Tuning an antibody against a stress-response A/B barrel protein

The target is a stress-response A/B barrel domain-containing protein from Pseudomonadota, or possibly one domain of it: MIHHLVLWQVRDDVADKAATLAEFKQRLEALIPLIPEIRLLRVGINELEGPTASDIALISSFNSWDDLDAYQNHPAHQEVVAFVKGVASERRAVDWAD

The starting antibody Fv is: VH: QVQLVQSGAEVKKPGSSVKVSCKASGGNFSKMSISWVRQAPGQGLEWMGWIAVWNEVTNYAQKFQGRVIITADESSNTAYMELNSLKSEDTAVYYCAKIERKIDPSGSRGFVLVFGIWGQGTMVTVSS VL: DIVLTQTPLSLPVSLGDQASISCRSSQSLLTLLGTNYLHWYLQKPGQSPKLLIYKASNRASGVPDRFSGSGSGTDFTLKISRVEAEDLGVYFCSQSLSVSSFTFGAGTKLELK

Predicted structure:
Amino acid sequence: MIHHLVLWQVRDDVADKAATLAEFKQRLEALIPLIPEIRLLRVGINELEGPTASDIALISSFNSWDDLDAYQNHPAHQEVVAFVKGVASERRAVDWAD
Amino acid sequence: QVQLVQSGAEVKKPGSSVKVSCKASGGNFSKMSISWVRQAPGQGLEWMGWIAVWNEVTNYAQKFQGRVIITADESSNTAYMELNSLKSEDTAVYYCAKIERKIDPSGSRGFVLVFGIWGQGTMVTVSS
Amino acid sequence: DIVLTQTPLSLPVSLGDQASISCRSSQSLLTLLGTNYLHWYLQKPGQSPKLLIYKASNRASGVPDRFSGSGSGTDFTLKISRVEAEDLGVYFCSQSLSVSSFTFGAGTKLELK
């Protein structure tokens, strides 16, 4: 089982941060019924404010490193990446096997 | 061509349950997501939920949460929708539909999800 | 849930007429990249619904060019330039903004006078 965790910050200059986070979550969640390699995909918008808080998180899992790679190269995922590049100012990721 | 063929009409009493089947052919069922939508007589369409076949993840409309169970059997290429505690208001045609991704070929602004292929519908009548 | 309000609910026409159907959303369906999550389905008598228009204005495969969709945000329109007999049935708008909530308008029945 491969785990893929991502944290993002949204740019400070977006016109409506709440609407941006809602769309970010909606676009990520739309991958769930489309990409067969996904075993788990959950999205969380931060509710606890603080200087170290990120804005939005992805928690996902895959059966193998090959499946994670297939997910990342899937056309639907690449369309979400295009959206993310327009609104995100920071991305951190952790990938591990158990 | 992908096709969805549903089970036949059913007559049920209030308080009982119904389980409608939706058999897929002409594609890879293990890579499909199947949605269920109902239509009461003379009424509009109402989404009930979907299942991603490969991992059996479901998502249910809030109205049906706790009453609907959507399942899939990869060995028979069949999705199922079970609706419990039936009431007369549940009298409807029940459709299965395949979730599809659509993009704008000439100026893509991302994709949307639509219901692209529909079963023929299954009439469920709830009467005492 | 996002409520879609269609008008009219019944639209009597003669063949060859222009027809116009409105769909109004309780909240904006326009996203930051300019995507409208609004679609149209046609249900012909005795048939299942079929996708007609997606993303407000894109015709699905095999849909004649006499069908056009327009609008953005909360107000959307479906037009038929010249109604043919095969166009009769019920038209539904639909939204797909979230995978956890798909909703439909009540429908507009296009029928002969």
């Amino acid at each position: 089982m491969i785990h893929h965790l991502v944290l993002w910050q949204v740019r400070d200059d977006v016109a409506d941060k709440a609407a941006t986070l809602a769309e970010f979550k909606q676009r990520l969640e739309a991958l769930i019924p489309l990409i067969p390699e996904i075993r788990l995909l959950r999205v969380g918008i931060n509710e606890l404010e603080g200087p170290t808080a990120s804005d939005i998180a992805l928690i996902s899992s895959f059966n193998s490193w090959d499946d994670l790679d297939a997910y990342q190269n899937h056309p639907a995922h690449q369309e979400v990446v295009a959206f993310v590049k327009g609104v995100a100012s920071e991305r951190r990721a952790v990938d591990w096997a158990d | 061509q992908v096709q969805l063929v549903q089970s036949g009409a059913e007559v049920k009493k209030p308080g009982s349950s119904v389980k409608v089947s939706c058999k897929a052919s002409g594609g890879n069922f293990s890579k499909m997501s199947i949605s269920w939508v109902r239509q009461a007589p003379g009424q509009g369409l109402e989404w009930m939920g979907w299942i991603a076949v490969w991992n059996e993840v479901t998502n249910y409309a809030q109205k049906f949460q706790g009453r609907v169970i959507i399942t899939a059997d990869e060995s028979s290429n069949t999705a199922y929708m079970e609706l419990n505690s039936l009431k007369s208001e549940d009298t409807a045609v029940y459709y299965c539909a395949k979730i599809e991704r659509k993009i704008d070929p000439s100026g893509s602004r991302g994709f949307v999800l639509v219901f692209g292929i529909w079963g023929q519908g299954t009439m469920v009548t709830v009467s005492s | 849930d996002i409520v879609l309000t269609q008008t009219p609910l019944s639209l009597p026409v003669s063949l060859g007429d222009q027809a116009s159907i409105s769909c109004r959303s309780s909240q904006s369906l326009l996203t930051l990249l300019g995507t409208n999550y609004l679609h149209w389905y046609l249900q012909k008598p005795g048939q299942s619904p079929k996708l007609l228009i997606y993303k407000a204005s894109n015709r699905a495969s095999g849909v004649p060019d006499r069908f056009s969709g327009s609008g953005s945000g909360t107000d959307f329109t479906l037009k038929i330039s010249r109604v043919e007999a095969e166009d009769l049935g019920v038209y539904f708008c639909s939204q797909s903004l979230s995978v956890s909530s798909f909703t439909f308008g009540a429908g507009t029945k296009l029928e002969l006078k």

The site centers on a helix spanning target T20 to I32 and the loop after it, with a second helix carrying A76, E79 and F83 alongside. Antibody residues are marked VH or VL and numbered sequentially along each chain; all others belong to the target.

The structures and outcomes here all come from prediction, not experiment. Each trial modifies the best design so far, and its substitutions are kept only if it beats that design.

Trial 1 pairs VH W54N with VL L97K, and predicted binding is far weaker. The tryptophan, in CDR-H2, lies against P33, L34, I35 and P36 and hydrogen bonds to the loop's backbone, while the leucine touches Q26. The variant has no reliable placement, plausibly because asparagine cannot cover that nonpolar surface.

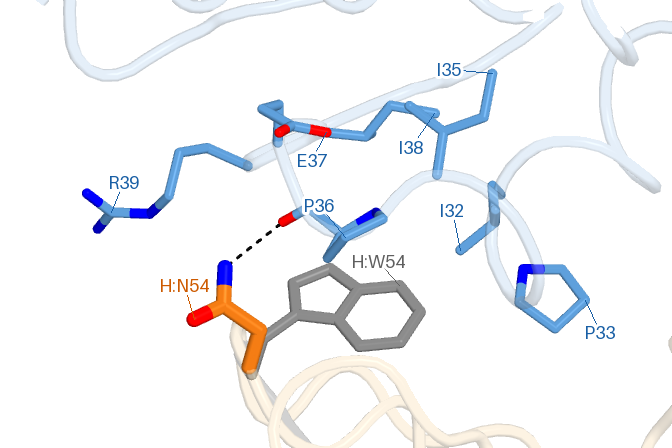
VH W54N near target P33, P36 and I38, with the old side chain gray, the new one orange and target residues blue. Dashes in these pictures mark polar contacts in a single prediction; the discussion ignores those that don't recur across predictions.

Trial 2 combines VH K31F, VH W50I and VL V99K, which are expected to hurt badly. The original residues surround the same loop: VH K31 meets P36, VH W50 covers I32 and P33, and VL V99 touches E29, A30 and P33. Shrinking the tryptophan and adding charge beside P33 could both loosen this fit.

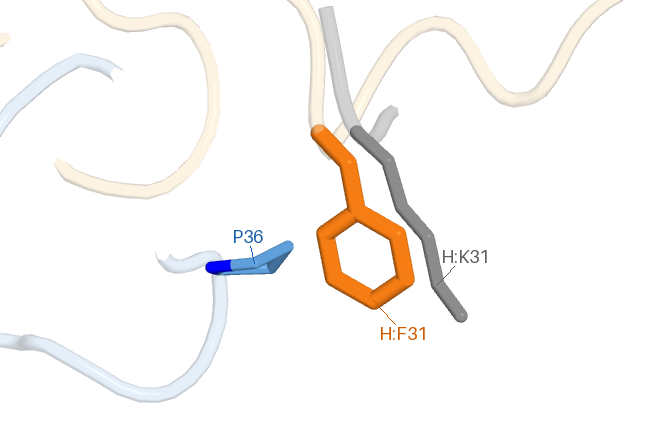
VH K31F beside target P36, overlaid on the earlier pose.

With VH V57P, F111H and L113H in trial 3, the modelled interface deteriorates sharply. VH V57 is peripheral, but VH F111 nestles among A30, L31, L34, A76 and E79, and VH L113 adjoins A30 and L34. Polar histidines probably suit this greasy patch poorly.

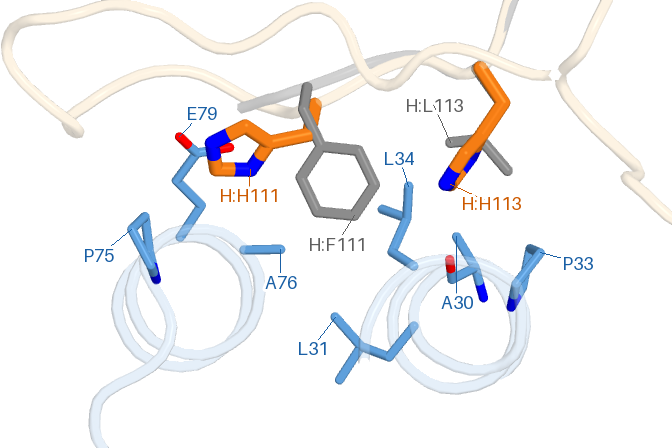
VH F111H and L113H near target A30, L34 and A76, overlaid on the earlier pose.

Trial 4 introduces VH S33G, VH R109K and VL S98A, and the result is computed to be very unfavorable. Of these, only VH S33 has steady target contact, touching P33 and hydrogen bonding to its backbone. Glycine has no hydroxyl to offer, which may explain the loss.

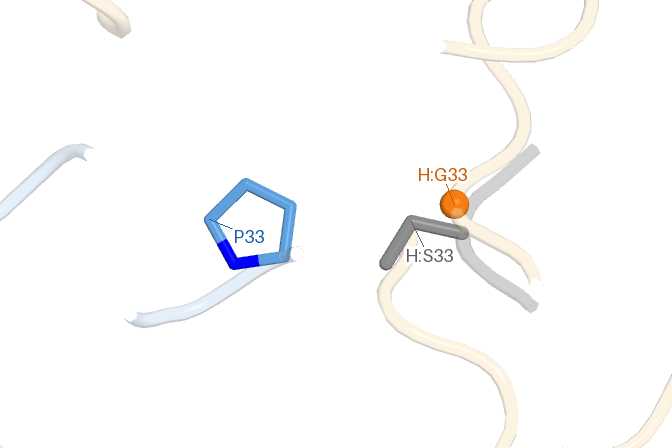
VH S33G beside target P33.

In trial 5, VH G116D and VL L97K are predicted to boost binding, and both carry forward. The lysine rests against Q26 as the leucine did, VH 116 makes no lasting target contact either way, and VH F111 loses a backbone hydrogen bond to E79. These contacts do not explain the gain. Since VL L97K is tolerated here, suspicion for trial 1 falls on VH W54N.

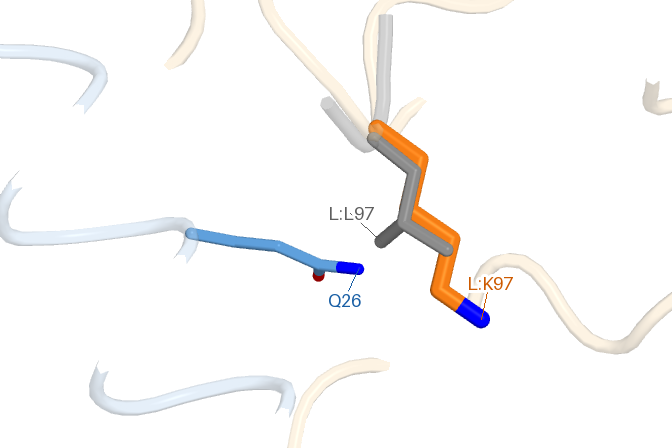
VL L97K beside target Q26.

Trial 6 brings VH W54N, V57Y and G110P, and is expected to hurt greatly. VH V57 only grazes I32, and VH G110 skims R27 and E79. Losing the tryptophan's grip on the loop is again a likely cause, though proline could also distort CDR-H3.

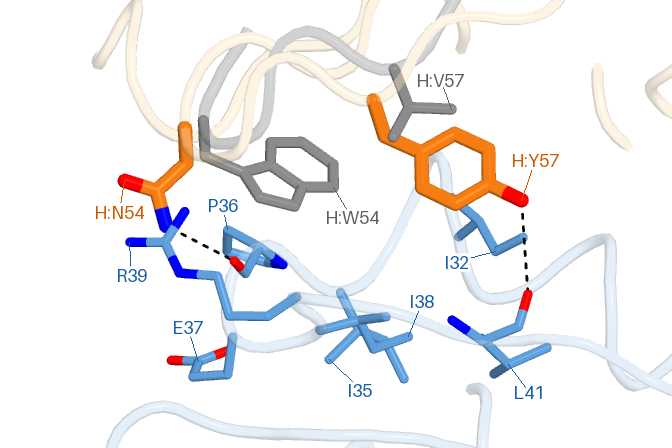
VH W54N and V57Y near target I32, P36 and R39.

For VH S33L, VH W50M and VL L33R in trial 7, predicted binding is much weaker. Leucine, like glycine, cannot supply the serine's hydrogen bond, and methionine lacks the broad ring that covers I32 and P33. VL L33 lies against R27 and F83, so an arginine there may meet a like charge.

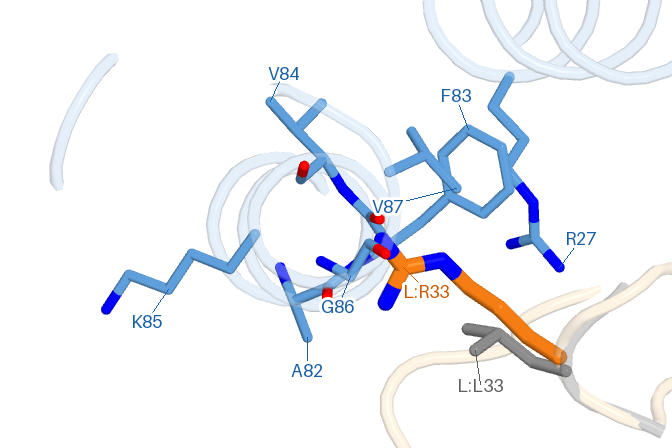
VL L33R near target R27 and F83, overlaid on the earlier pose.

Trial 8 tests VH W54V with L113A and is predicted to diminish binding severely. Both residues touch L34 and both stay nonpolar, but the replacements are much smaller. Hydrophobicity without enough reach seems insufficient here.

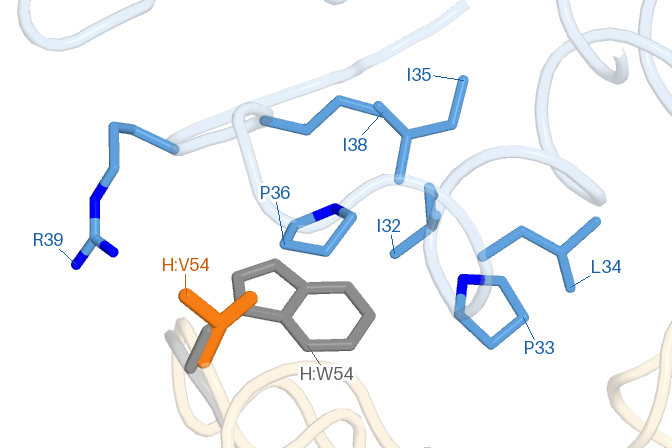
VH W54V beside target P33 through P36, overlaid on the earlier pose.

VH F111Y and VL L32P make up trial 9, where the modelled interface deteriorates drastically. Tyrosine adds a hydroxyl that the pocket around L31, L34 and A76 may not accommodate. VL L32 contacts T20, E23 and F83 and hydrogen bonds to E23 through its backbone, which proline, lacking an amide hydrogen, could disrupt. Either might be responsible.

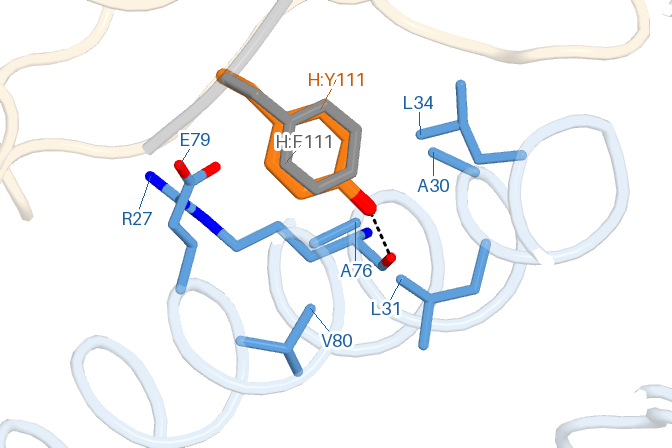
VH F111Y among target L31, L34, A76 and E79.

Trial 10 combines VH W54Y, VH I99W and VL K97N, and is computed to be strongly unfavorable. Tyrosine is aromatic but may not reproduce tryptophan's fit along the loop. VH I99 only brushes P33, where a bulky replacement could crowd its neighbors, and the lysine against Q26 is lost too.

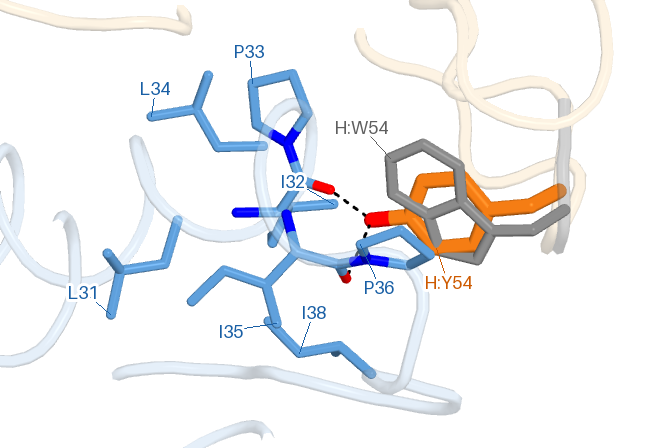
VH W54Y beside target P33, P36 and I38.

Trial 11 makes VH R101K, VH I103T and VL Y37V; predicted binding is stronger, and all are kept. Lysine preserves the arginine's salt bridge to E79 and its contact with L34 and A76, but gives up P75. Threonine grazes E79 as isoleucine did, and valine loses the tyrosine's faint contact with E23 and R27. The source of the gain is unclear, but either positive residue appears able to serve E79.

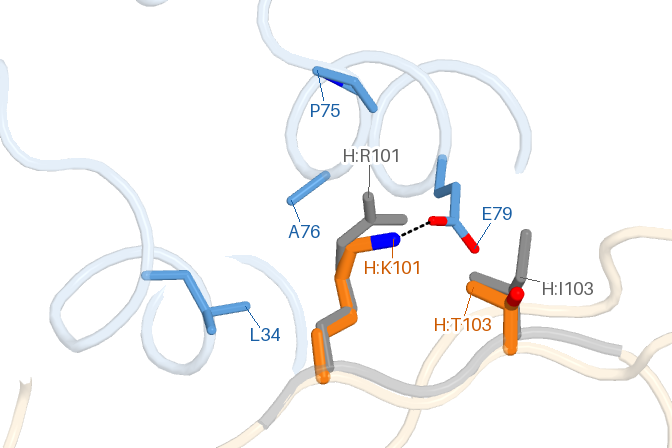
VH R101K and I103T near target L34, A76 and E79.

VL T31V and L32R, in trial 12, are expected to hurt considerably. In the best design so far, the threonine hydrogen bonds to R27, which valine's side chain cannot do. Arginine replaces the leucine against T20, E23 and F83, and any attraction to E23 may not repay the lost nonpolar packing.

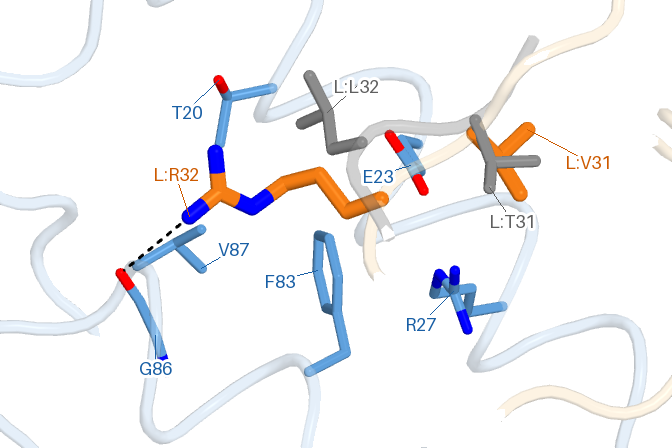
VL T31V and L32R near target E23, R27 and F83.

In trial 13, with VH V57E and VL V37Y, the modelled interface improves, giving a new best design so far. Where valine only skimmed I32 and R39, glutamate forms a salt bridge with R42. The restored tyrosine lightly touches E23, Q26 and R27. Elsewhere, VH N55 gains a hydrogen bond to the R39 backbone, while VL T31 loses its bond to R27. The charge pair is an appealing explanation, but is not tested alone.

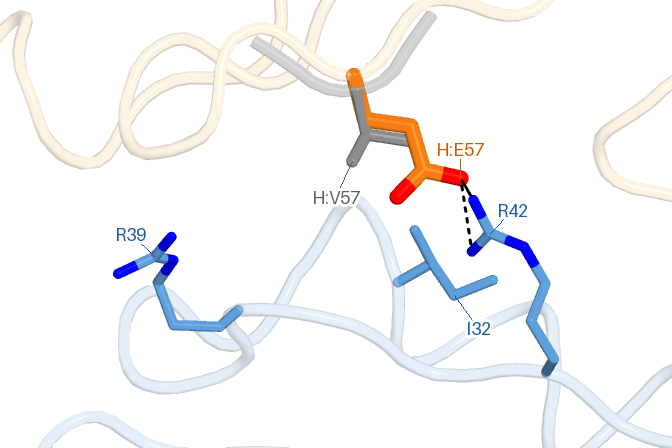
VH V57E near target I32, R39 and R42.

Trial 14 tries VH N55F and I99F, which are predicted to diminish binding greatly. The asparagine hydrogen bonds to the backbone of I38 and R39, a role phenylalanine cannot fill. Another aromatic at VH 99 may also be too large beside P33.

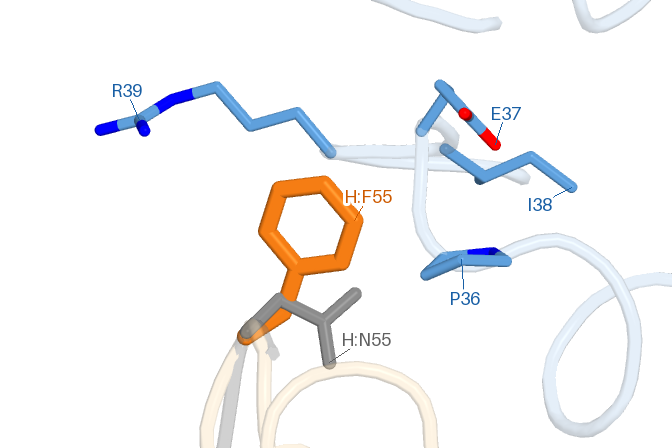
VH N55F near target I38 and R39.

For trial 15, VH N55S, VH L113D and VL Y37R are computed to be highly unfavorable. Serine is polar but perhaps too short to reach the backbone as asparagine does. Aspartate brings charge to nonpolar A30 and L34, and arginine replaces a tyrosine close to positively charged R27.

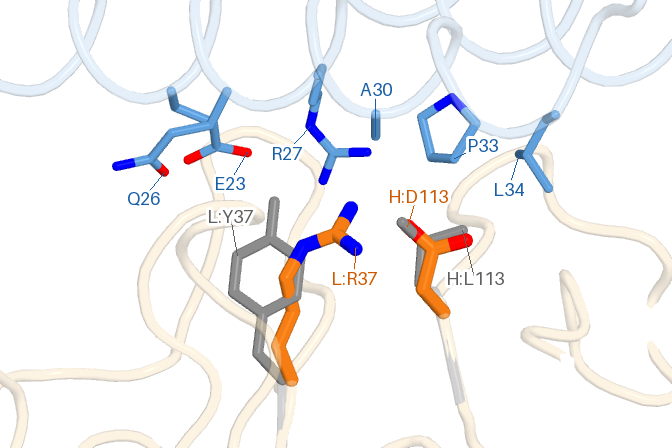
VH L113D and VL Y37R near target R27, A30 and L34, overlaid on the earlier pose.

Trial 16 pairs VH W54L with VL K97N, and predicted binding is far weaker. Leucine lacks both tryptophan's flat face for P33 through P36 and a donor for the I38 backbone. The lysine at Q26 also changes, but every variant lacking this tryptophan fares badly, suggesting that its size and shape matter.

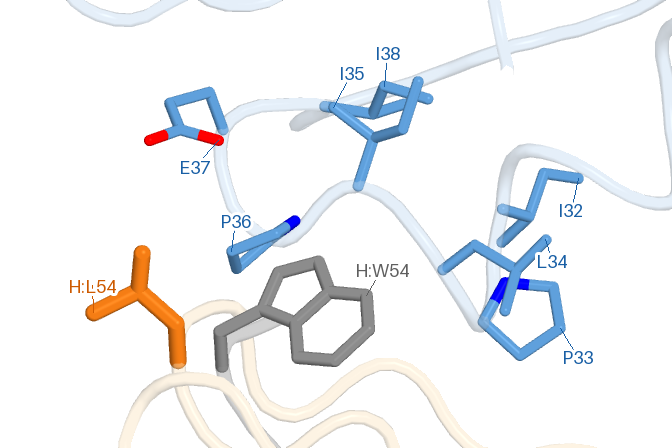
VH W54L beside target P33, P36 and I38.

The best design overall comes from trial 13. It differs from the start by VH V57E, R101K, I103T and G116D and VL L97K, with a confidently modelled interface and much stronger predicted binding.

Its sequence is: VH: QVQLVQSGAEVKKPGSSVKVSCKASGGNFSKMSISWVRQAPGQGLEWMGWIAVWNEETNYAQKFQGRVIITADESSNTAYMELNSLKSEDTAVYYCAKIEKKTDPSGSRGFVLVFDIWGQGTMVTVSS VL: DIVLTQTPLSLPVSLGDQASISCRSSQSLLTLLGTNYLHWYLQKPGQSPKLLIYKASNRASGVPDRFSGSGSGTDFTLKISRVEAEDLGVYFCSQSKSVSSFTFGAGTKLELK

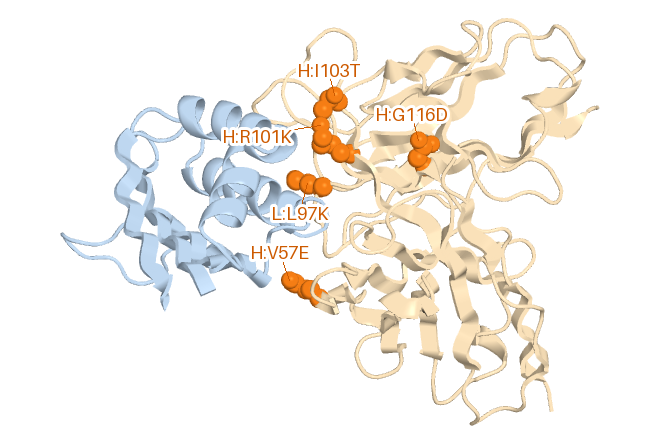
The final complex, with the target pale blue, the antibody pale orange and side chains that differ from the start as orange spheres.

The predictions favor a binder that closely covers the target's nonpolar surface: tryptophans at VH 50 and 54 along I32 through P36, phenylalanine at VH 111 and leucine at VH 113 around A30 and L34, and leucines at VL 32 and 33 against F83. They also favor serine at VH 33 and asparagine at VH 55 to hydrogen bond with the exposed backbone. Charge fits at the edges, with a positive VH 101 facing E79, glutamate at VH 57 facing R42, and lysine accepted at VL 97.

Designs fare poorly when they shrink the tryptophans, put polar groups into the nonpolar patch, remove those backbone hydrogen bonds or enlarge VH 99. None of those variants settles into a trustworthy pose, and substitutions always come in groups, so these preferences remain inferences.